# Mutating a nanobody against a bacterial SIS domain-containing protein

The target, a bacterial SIS domain-containing protein: MAGALSEIYGAHLAGHRELFARLDALGPELLAAAEALARALAAGHSVWLAGNGGSAADAQHIAAEMEGRLEAERPARAVHTLGANSSTLTSVGNDYGFDAVYARQVAGFAVPGDQLVLISTSGRSPNLLRAAEAARARGVQVLGLLGKGGGPLAPLCDRVLLVPSDDTQWIQEAHILLGHVLCKLLDRLLAEAPADGA

The starting nanobody, numbered sequentially rather than by an antibody scheme: DVQLVESGGGLVQPGGSLRLSCAASGDISNILFMGWYRQAPGKQRELVATIMSDGYTYYADSVKGRFTISRDNAKNTVYLQMNSLRPEDTAVYYCNAMRLGLGEGNRRYWGQGTLVTVSS

Predicted starting complex, target first:
């Protein structure tokens, strides 16, 4: 029993290491994404995050790193998750359908120049497809943190960080890595941006 | 290095049809998707239709039921069949492809554009 159970941990860890050894290739696109997000924030725009299930938790986690702080003291940044208000999710889901829960918020809250970050292991979730469409209609750029070949969400994104895995759990592990590194990069980039006081 | 060459634009009456073609050449082995964007004068470039390497298709709401994207793998060509054309479809249509560039960043490629005018 103990040997079979420990094999589960070992196999999962080995798969994690194998995937993460291939993530170096994402570095250039990750930097470009961070620069785009930083430019939007420096110009006074907002970053909106959304995902489903574990990816909704990632969206909330990443937003908290920027609304609070990741490491060093600095001003709160306008990086927000669309998935935190359960009253919004249930009322929009009940009245307009669950495909609309993020798109309605994008249409109502996001303005041209804002950024939308969509976190999806499959790239197939209808509510994220609708959110991406709403963002594009409003001049909001879309960054996708994706996996499993990117799915139909990939062509709706202006930038794609595609994790090269077909396994949901390892993709999610990579997505939170990318999220933390984005926050570190944003902290550096925004510290270097000219400030007019305030 | 991906080259995209569009053809098939022109002048057509409302309710008419056109078929756009986009031939891809060069390093096409890692293309994630190909598609069509359009840009009307004074407006931002908007997504019209895409086809993923696995065959999945997407259409903007404004063209669903009227436009069909397809691919001929033997010719490395993507087509946009445009039916029931309306004056608001008037735009320059651009072929687009995204190639995965592991270690160098993803690359987007654009054609030169082909003009579609829907007018009486």
């Amino acid at each position: 029993m103990a040997g079979a159970l420990s094999e589960i941990y070992g196999a999962h860890l080995a798969g994690h290491r194998e995937l993460f050894a291939r993530l170096d290739a994402l570095g250039p696109e990750l930097l470009a994404a961070a620069e785009a997000l930083a430019r939007a924030l420096a110009a006074g725009h907002s970053v909106w995050l959304a995902g489903n299930g574990g990816s909704a938790a990632d969206a909330q986690h990443i937003a908290a790193e920027m609304e609070g702080r990741l490491e060093a003291e600095r001003p709160a940044r306008a990086v927000h998750t669309l998935g935190a208000n359960s009253s919004t999710l249930t009322s929009v889901g009940n009245d307009y359908g669950f495909d609309a829960v993020y798109a309605r918020q994008v249409a109502g809250f996001a303005v041209p120049g804002d950024q939308l970050v969509l976190i999806s292991t499959s790239g197939r979730s209808p509510n994220l497809l609708r959110a991406a469409e709403a963002a594009r209609a409003r001049g909001v750029q879309v960054l996708g943190l994706l996996g499993k070949g990117g799915g139909p969400l990939a062509p709706l994104c202006d930038r794609v960080l595609l994790v090269p895995s077909d396994d949901t759990q390892w993709i999610q592990e990579a997505h939170i890595l990318l999220g933390h590194v984005l926050c570190k990069l944003l902290d550096r980039l925004l510290a270097e941006a000219p400030a007019d006081g305030a | 290095d991906v080259q995209l060459v569009e053809s098939g634009g022109g002048l057509v009456q409302p309710g008419g049809s056109l078929r756009l073609s986009c031939a891809a050449s060069g390093d096409i082995s890692n293309i994630l998707f190909m598609g069509w964007y359009r840009q009307a004068p004074g407006k931002q470039r908007e997504l019209v239709a895409t086809i993923m390497s696995d065959g999945y298709t997407y259409y903007a709401d404004s063209v669903k039921g009227r436009f069909t994207i397809s691919r001929d793998n033997a010719k490395n060509t993507v087509y946009l069949q445009m039916n029931s054309l309306r004056p608001e479809d008037t735009a320059v249509y651009y072929c687009n492809a995204m190639r995965l560039g592991l270690g160098e960043g993803n690359r987007r490629y654009w054609g030169q554009g082909t003009l579609v005018t829907v007018s009486s």

All structures and binding outcomes here are computed predictions, not measurements.

## Step 1

Problem: What happens when the binder's CDR3 receives G105I and R108E?

Solution: The pair is predicted to be strongly deleterious. Binder Gly105 only grazes the target, while Arg108 hydrogen-bonds to the backbone of target Cys157. The variant cannot be placed reliably, perhaps because glutamate cannot donate that bond.

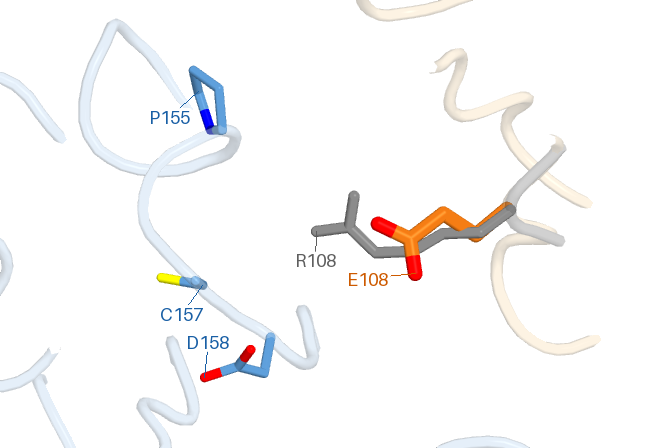
R108E overlaid on the earlier pose near target Pro155, Cys157 and Asp158, with the old side chain gray, the new orange and target residues blue. The close-ups each come from a single predicted structure, whose polar contacts are dashed; the discussion ignores those that don't recur across predictions.

## Step 2

Problem: How does the starting design respond to Y56W in CDR2 and G103Q in CDR3?

Solution: The predicted effect is beneficial, making this the running best. Binder Tyr56 packed against target Pro152, whereas Trp56 lies against target Arg124. Binder position 103 trades a backbone hydrogen bond with target Ala25 for a glancing contact with Pro28. A broad ring against arginine may supply the gain, though neither mutation is tested alone.

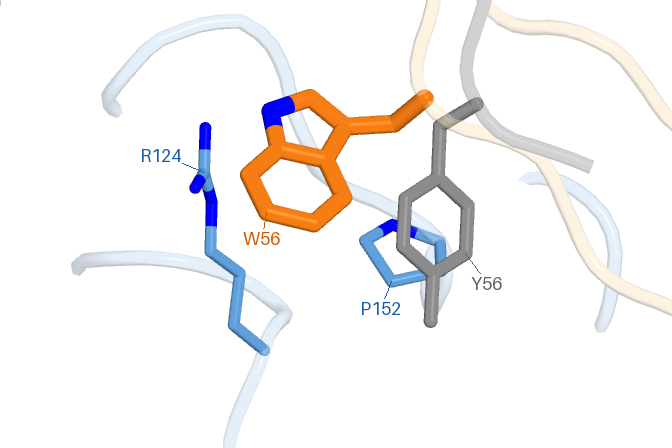
Y56W beside target Arg124 and Pro152.

## Step 3

Problem: What follows from G101T, L102D and N106F, all in CDR3?

Solution: Together they are predicted to be severely deleterious. Binder residues 101 and 102 only brush target Ala25, but binder Asn106 hydrogen-bonds to target Glu29 through its backbone and to the Val160 backbone through its side chain. Phenylalanine lacks that amide, which may explain why no credible complex emerges.

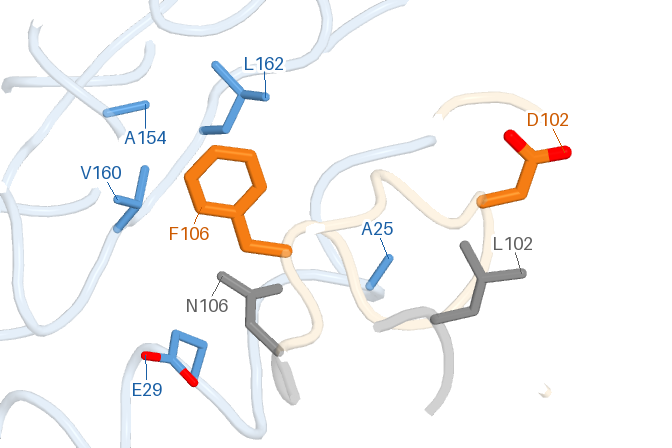
N106F and L102D with target Ala25, Glu29 and Val160.

## Step 4

Problem: What if L32A in CDR1 accompanies N106I and R108N?

Solution: The prediction is strongly deleterious. The binder shifts, its residue 32 leaving target Leu162 and its residue 108 leaving Cys157. Binder Ile106 rests against target Cys157, Arg159 and Val160 without the former hydrogen bonds. New contacts, including a salt bridge from binder Asp54 to target Arg124, apparently cannot compensate.

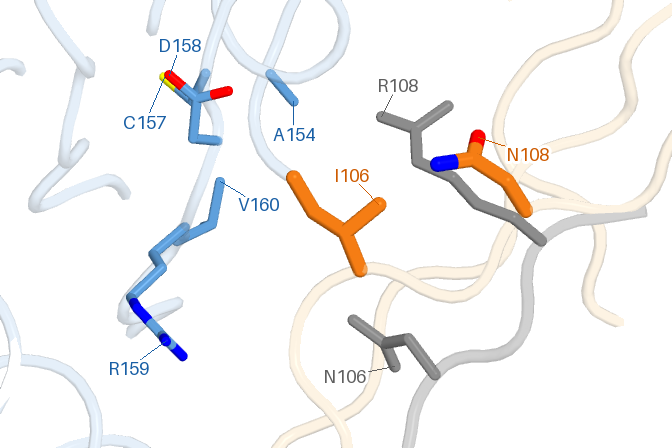
N106I and R108N near target Cys157, Arg159 and Val160, with the old binder overlaid on the new pose.

## Step 5

Problem: How do F33M in CDR1 and G105N in CDR3 fare?

Solution: A large deleterious effect is predicted. Binder Phe33 normally sits against target Ala154 and Pro155, and the variant has no dependable placement. Aromatic rings pair well with proline, so flexible methionine may be a poor substitute.

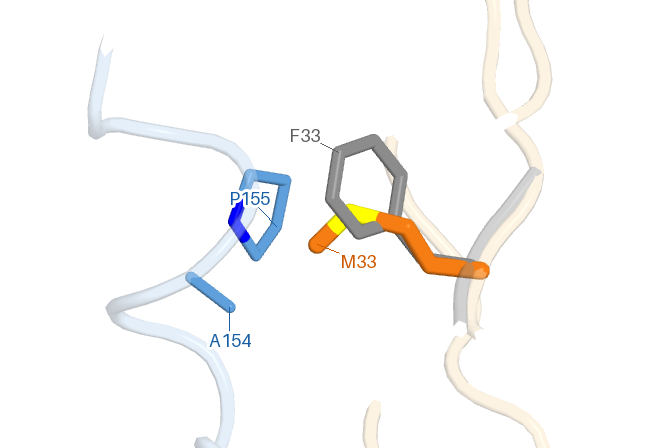
F33M overlaid on the earlier pose beside target Ala154 and Pro155.

## Step 6

Problem: What should we expect from F33L with R108Y?

Solution: These mutations are predicted to be highly deleterious. The binder's ring against target Pro155 and its arginine bonded to Cys157 disappear together, leaving the binding geometry uncertain. Either loss could be responsible.

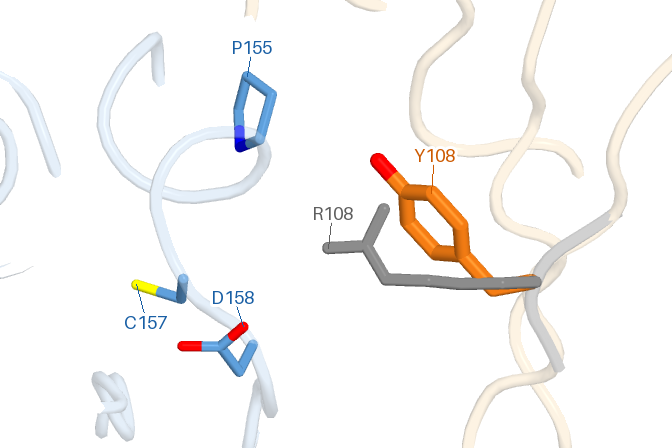
R108Y overlaid on the earlier pose near target Pro155, Cys157 and Asp158.

## Step 7

Problem: Where do F33V and N106H take the design?

Solution: In a strongly deleterious direction, according to the prediction. No trustworthy pose results. Valine may be too short to cover target Ala154 and Pro155, and histidine, although polar, may not reproduce asparagine's bond to target Val160.

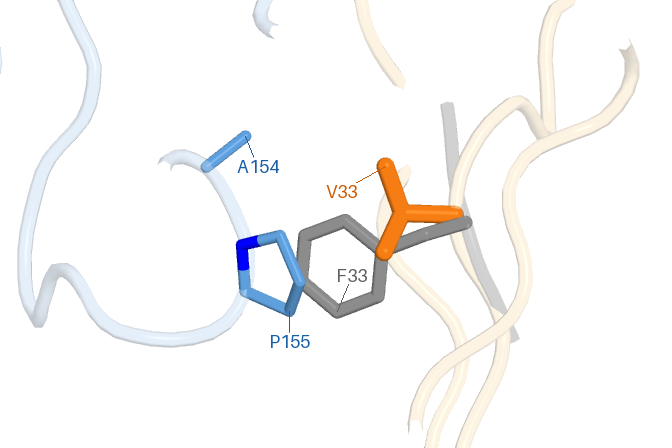
F33V overlaid on the earlier pose beside target Ala154 and Pro155.

## Step 8

Problem: What is the effect of L32S in CDR1 with E104R in CDR3?

Solution: It is predicted to be very deleterious. Binder Leu32 packed against target Leu162 and binder Glu104 skimmed Pro28, but neither replacement holds a lasting contact. Binder Leu100 takes over from Met98 against target Val160, and other contacts appear. Losing leucine's hydrophobic packing may outweigh those gains, though the charge reversal could also matter.

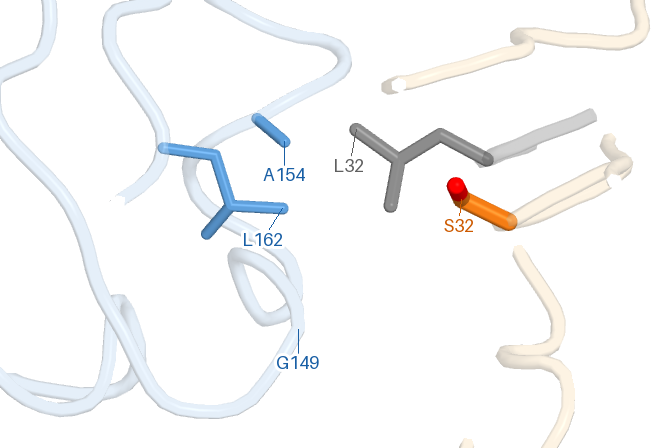
L32S with target Gly149, Ala154 and Leu162.

## Step 9

Problem: What do two tryptophans in CDR3, G101W and R108W, do?

Solution: Their predicted effect is severely deleterious. Binder Gly101 lay lightly against target Ala25, and binder Arg108 bonded to Cys157. The new contacts cannot be assigned, but the rigid rings may disturb the loop or sacrifice that bond.

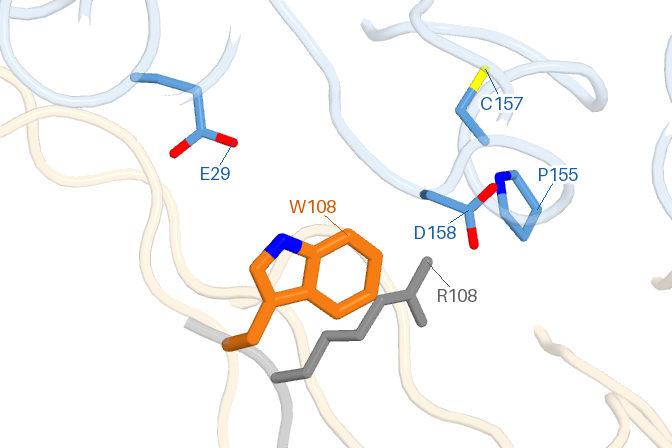
R108W among target Glu29, Pro155, Cys157 and Asp158.

## Step 10

Problem: How about M52N in CDR2 with Q103D in CDR3?

Solution: This combination is predicted to be beneficial and becomes the running best. Binder Met52 packed against target Gly151, Ala154 and Pro155. Asn52 instead hydrogen-bonds to the Gly151 backbone, and binder Trp56 gains packing on that glycine. Glycine leaves its backbone accessible to a small amide, a plausible source of the gain, since binder residue 103 still only grazes target Pro28. Its new charge could nevertheless contribute.

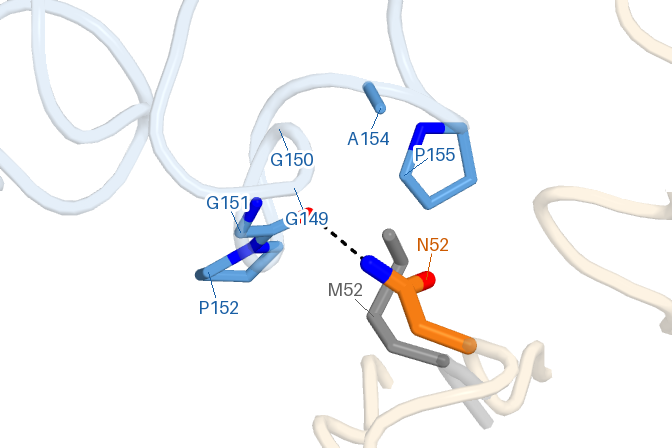
M52N beside target Gly151, Pro152, Ala154 and Pro155.

## Step 11

Problem: What comes of introducing two charges, F33D and G105R?

Solution: The outcome is predicted to be strongly deleterious. No reliable complex forms in the model. Aspartate probably suits nonpolar target Ala154 and Pro155 poorly, while arginine adds bulk where glycine skimmed target Pro28 and Glu29.

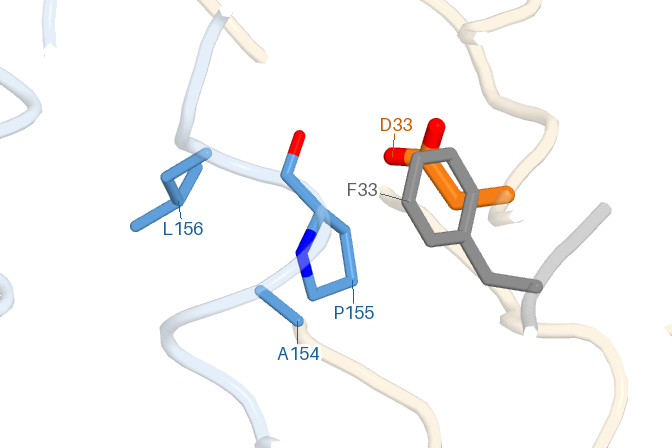
F33D with target Ala154, Pro155 and Leu156.

## Step 12

Problem: How does the running best take L32G, F33I and R108K?

Solution: The trio is predicted to be highly deleterious. Binder Leu32 touches the target only lightly by now, while Phe33 and Arg108 still engage target Pro155 and Cys157, respectively. The variant's placement is unresolved. Lysine keeps arginine's charge without its hydrogen-bonding geometry, but its share of the loss is unknown.

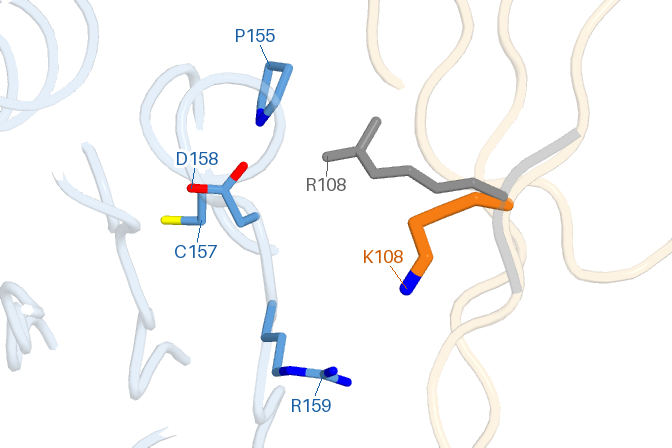
R108K overlaid on the earlier pose near target Cys157, Asp158 and Arg159.

## Step 13

Problem: What results from W56E together with E104F?

Solution: A heavily deleterious change is predicted. Binder Trp56 covered target Arg124, Gly151 and Pro152, while binder Glu104 hardly met Pro28. Glutamate at 56 could in principle pair with that arginine, yet no convincing pose appears, suggesting that ring packing matters more here.

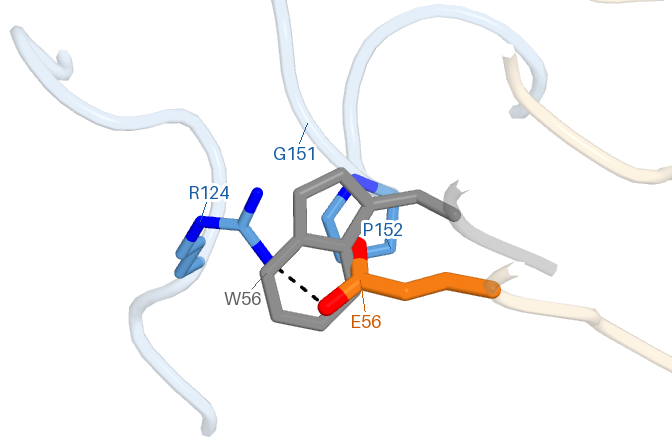
W56E beside target Arg124, Gly151 and Pro152.

## Step 14

Problem: What happens with two leucines, F33L and N106L?

Solution: They are predicted to be severely deleterious. The binder has no well-defined position. Leucine offers neither a flat face for target Pro155 nor a side-chain hydrogen bond for target Val160, so hydrophobicity alone seems insufficient.

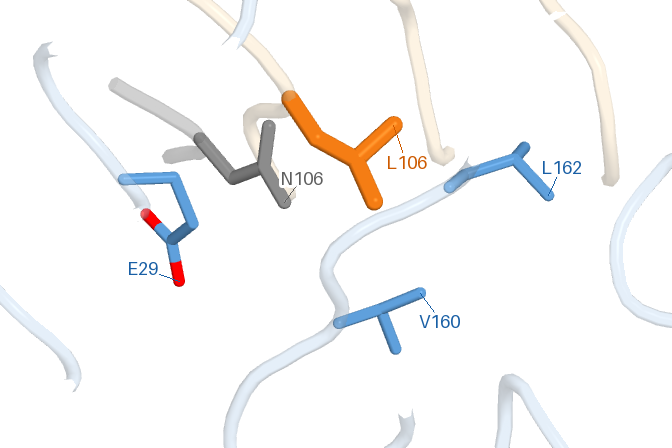
N106L with target Glu29, Val160 and Leu162.

## Step 15

Problem: And if F33L is paired with Y58N in CDR2?

Solution: The prediction is again strongly deleterious. Binder Tyr58 hydrogen-bonds to target Glu133 and packs against Glu133 and Leu156, and asparagine may be too short to do both. The new pose is uncertain, however, and F33L could account for the loss by itself.

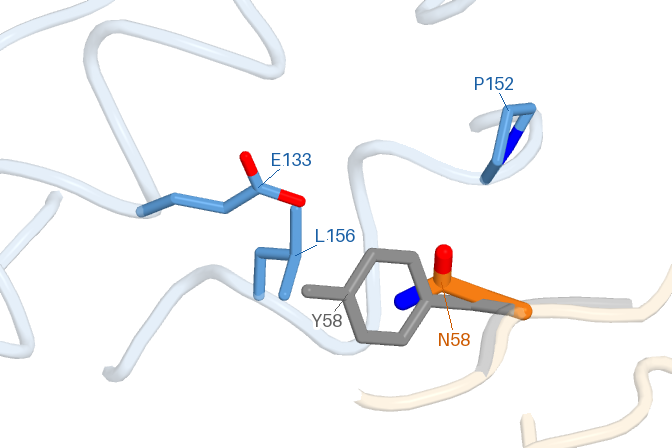
Y58N overlaid on the earlier pose near target Glu133, Pro152 and Leu156.

## Step 16

Problem: What do L102M and R108H bring to CDR3?

Solution: They bring a large deleterious change in predicted binding. In a shifted pose, binder residue 102, formerly just brushing target Ala25, packs against Ala32 and makes a backbone hydrogen bond to Arg159. Binder His108 rests on target Pro155 instead of bonding to Cys157, and binder Asn106 loses its bond to target Glu29. The original bonds appear to be worth more.

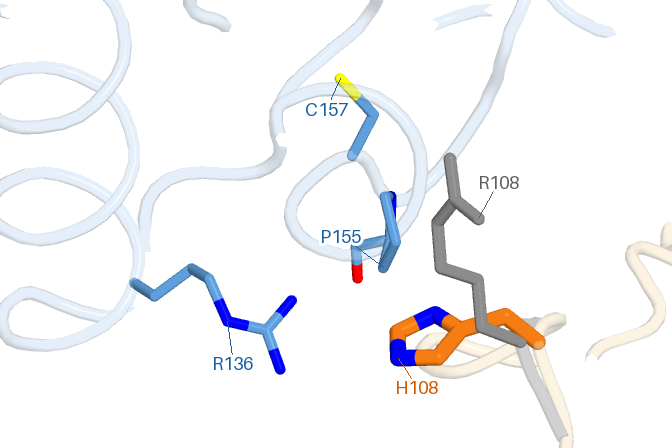
R108H near target Arg136, Pro155 and Cys157, with the old binder overlaid on the new pose.

## Step 17

Problem: What about one mutation in each CDR: N30R, W56Y and G105P?

Solution: The set is predicted to be beneficial and is carried forward. Binder Tyr56 retains tryptophan's packing partners and adds a hydrogen bond to target Arg124. Binder Pro105 settles against target Pro28 and Ala32, where glycine made little contact, and may stiffen CDR3. Binder position 30 has no persistent contact before or after, so contacts reveal no role for it. No single mutation can be credited.

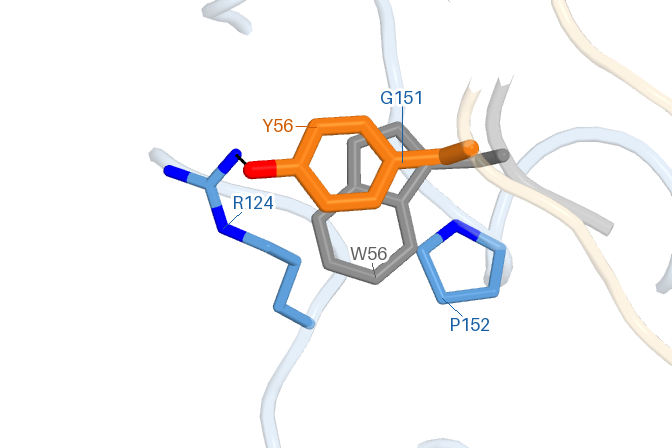
W56Y beside target Arg124, Gly151 and Pro152.

## Step 18

Problem: How do F33I and N52W affect the running best?

Solution: Their combined effect is predicted to be highly deleterious. The variant cannot be positioned with confidence. Isoleucine removes the ring against target Ala154 and Pro155, while tryptophan replaces the amide bonded to target Gly151 and may crowd that loop.

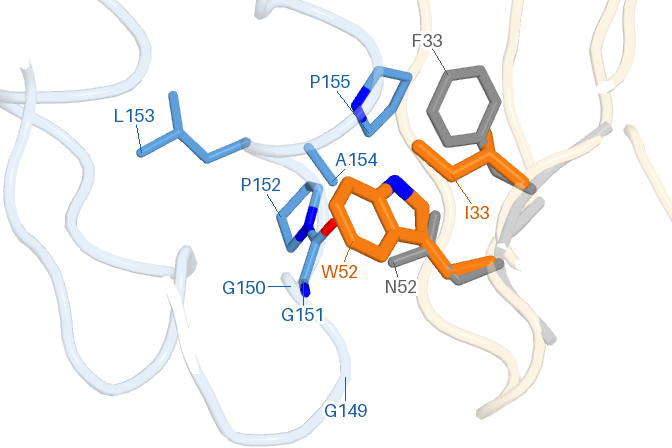
N52W and F33I overlaid on the earlier pose along target Gly149 to Pro155.

## What this target wants from a binder

The best design comes from step 17 and is predicted to be far better than the start. It carries N30R, M52N, G103D and G105P, with tyrosine restored at 56.

Its sequence: DVQLVESGGGLVQPGGSLRLSCAASGDISRILFMGWYRQAPGKQRELVATINSDGYTYYADSVKGRFTISRDNAKNTVYLQMNSLRPEDTAVYYCNAMRLGLDEPNRRYWGQGTLVTVSS

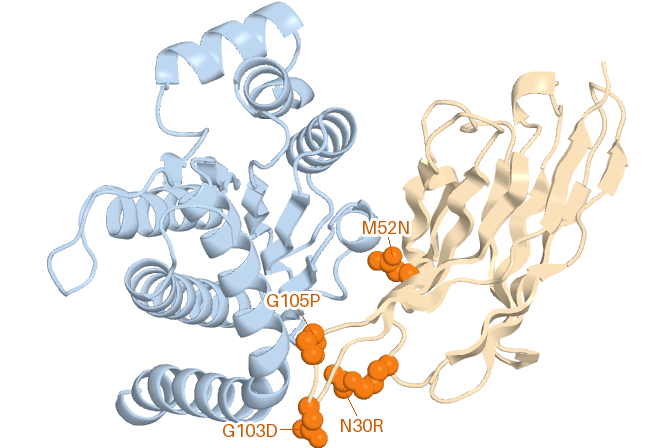
The final complex, with the target pale blue, the binder pale orange and side chains that differ from the start as orange spheres.

Because mutations always come in groups, preferences at single positions are inferences. Around the target's Gly151 to Leu156 stretch, the predictions favor aromatic binder residues: Phe33 against target Ala154 and Pro155, Tyr56 (or tryptophan) against target Arg124, Gly151 and Pro152, and Tyr58 against target Glu133 and Leu156.

They also favor polar side chains that reach the target's backbone, with binder Asn52, Asn106 and Arg108 bonding to Gly151, Val160 and Cys157, respectively. Nonpolar packing surrounds these bonds: binder Leu32 on target Leu162, Met98 on target Val160, and Pro105 on target Pro28 and Ala32.

The predictions disfavor combinations that remove the binder's ring at 33, replace Asn106 or Arg108, shrink Leu32, or put glutamate at 56 or tryptophan at 52. They favor keeping those anchors while adding compact contacts beside them.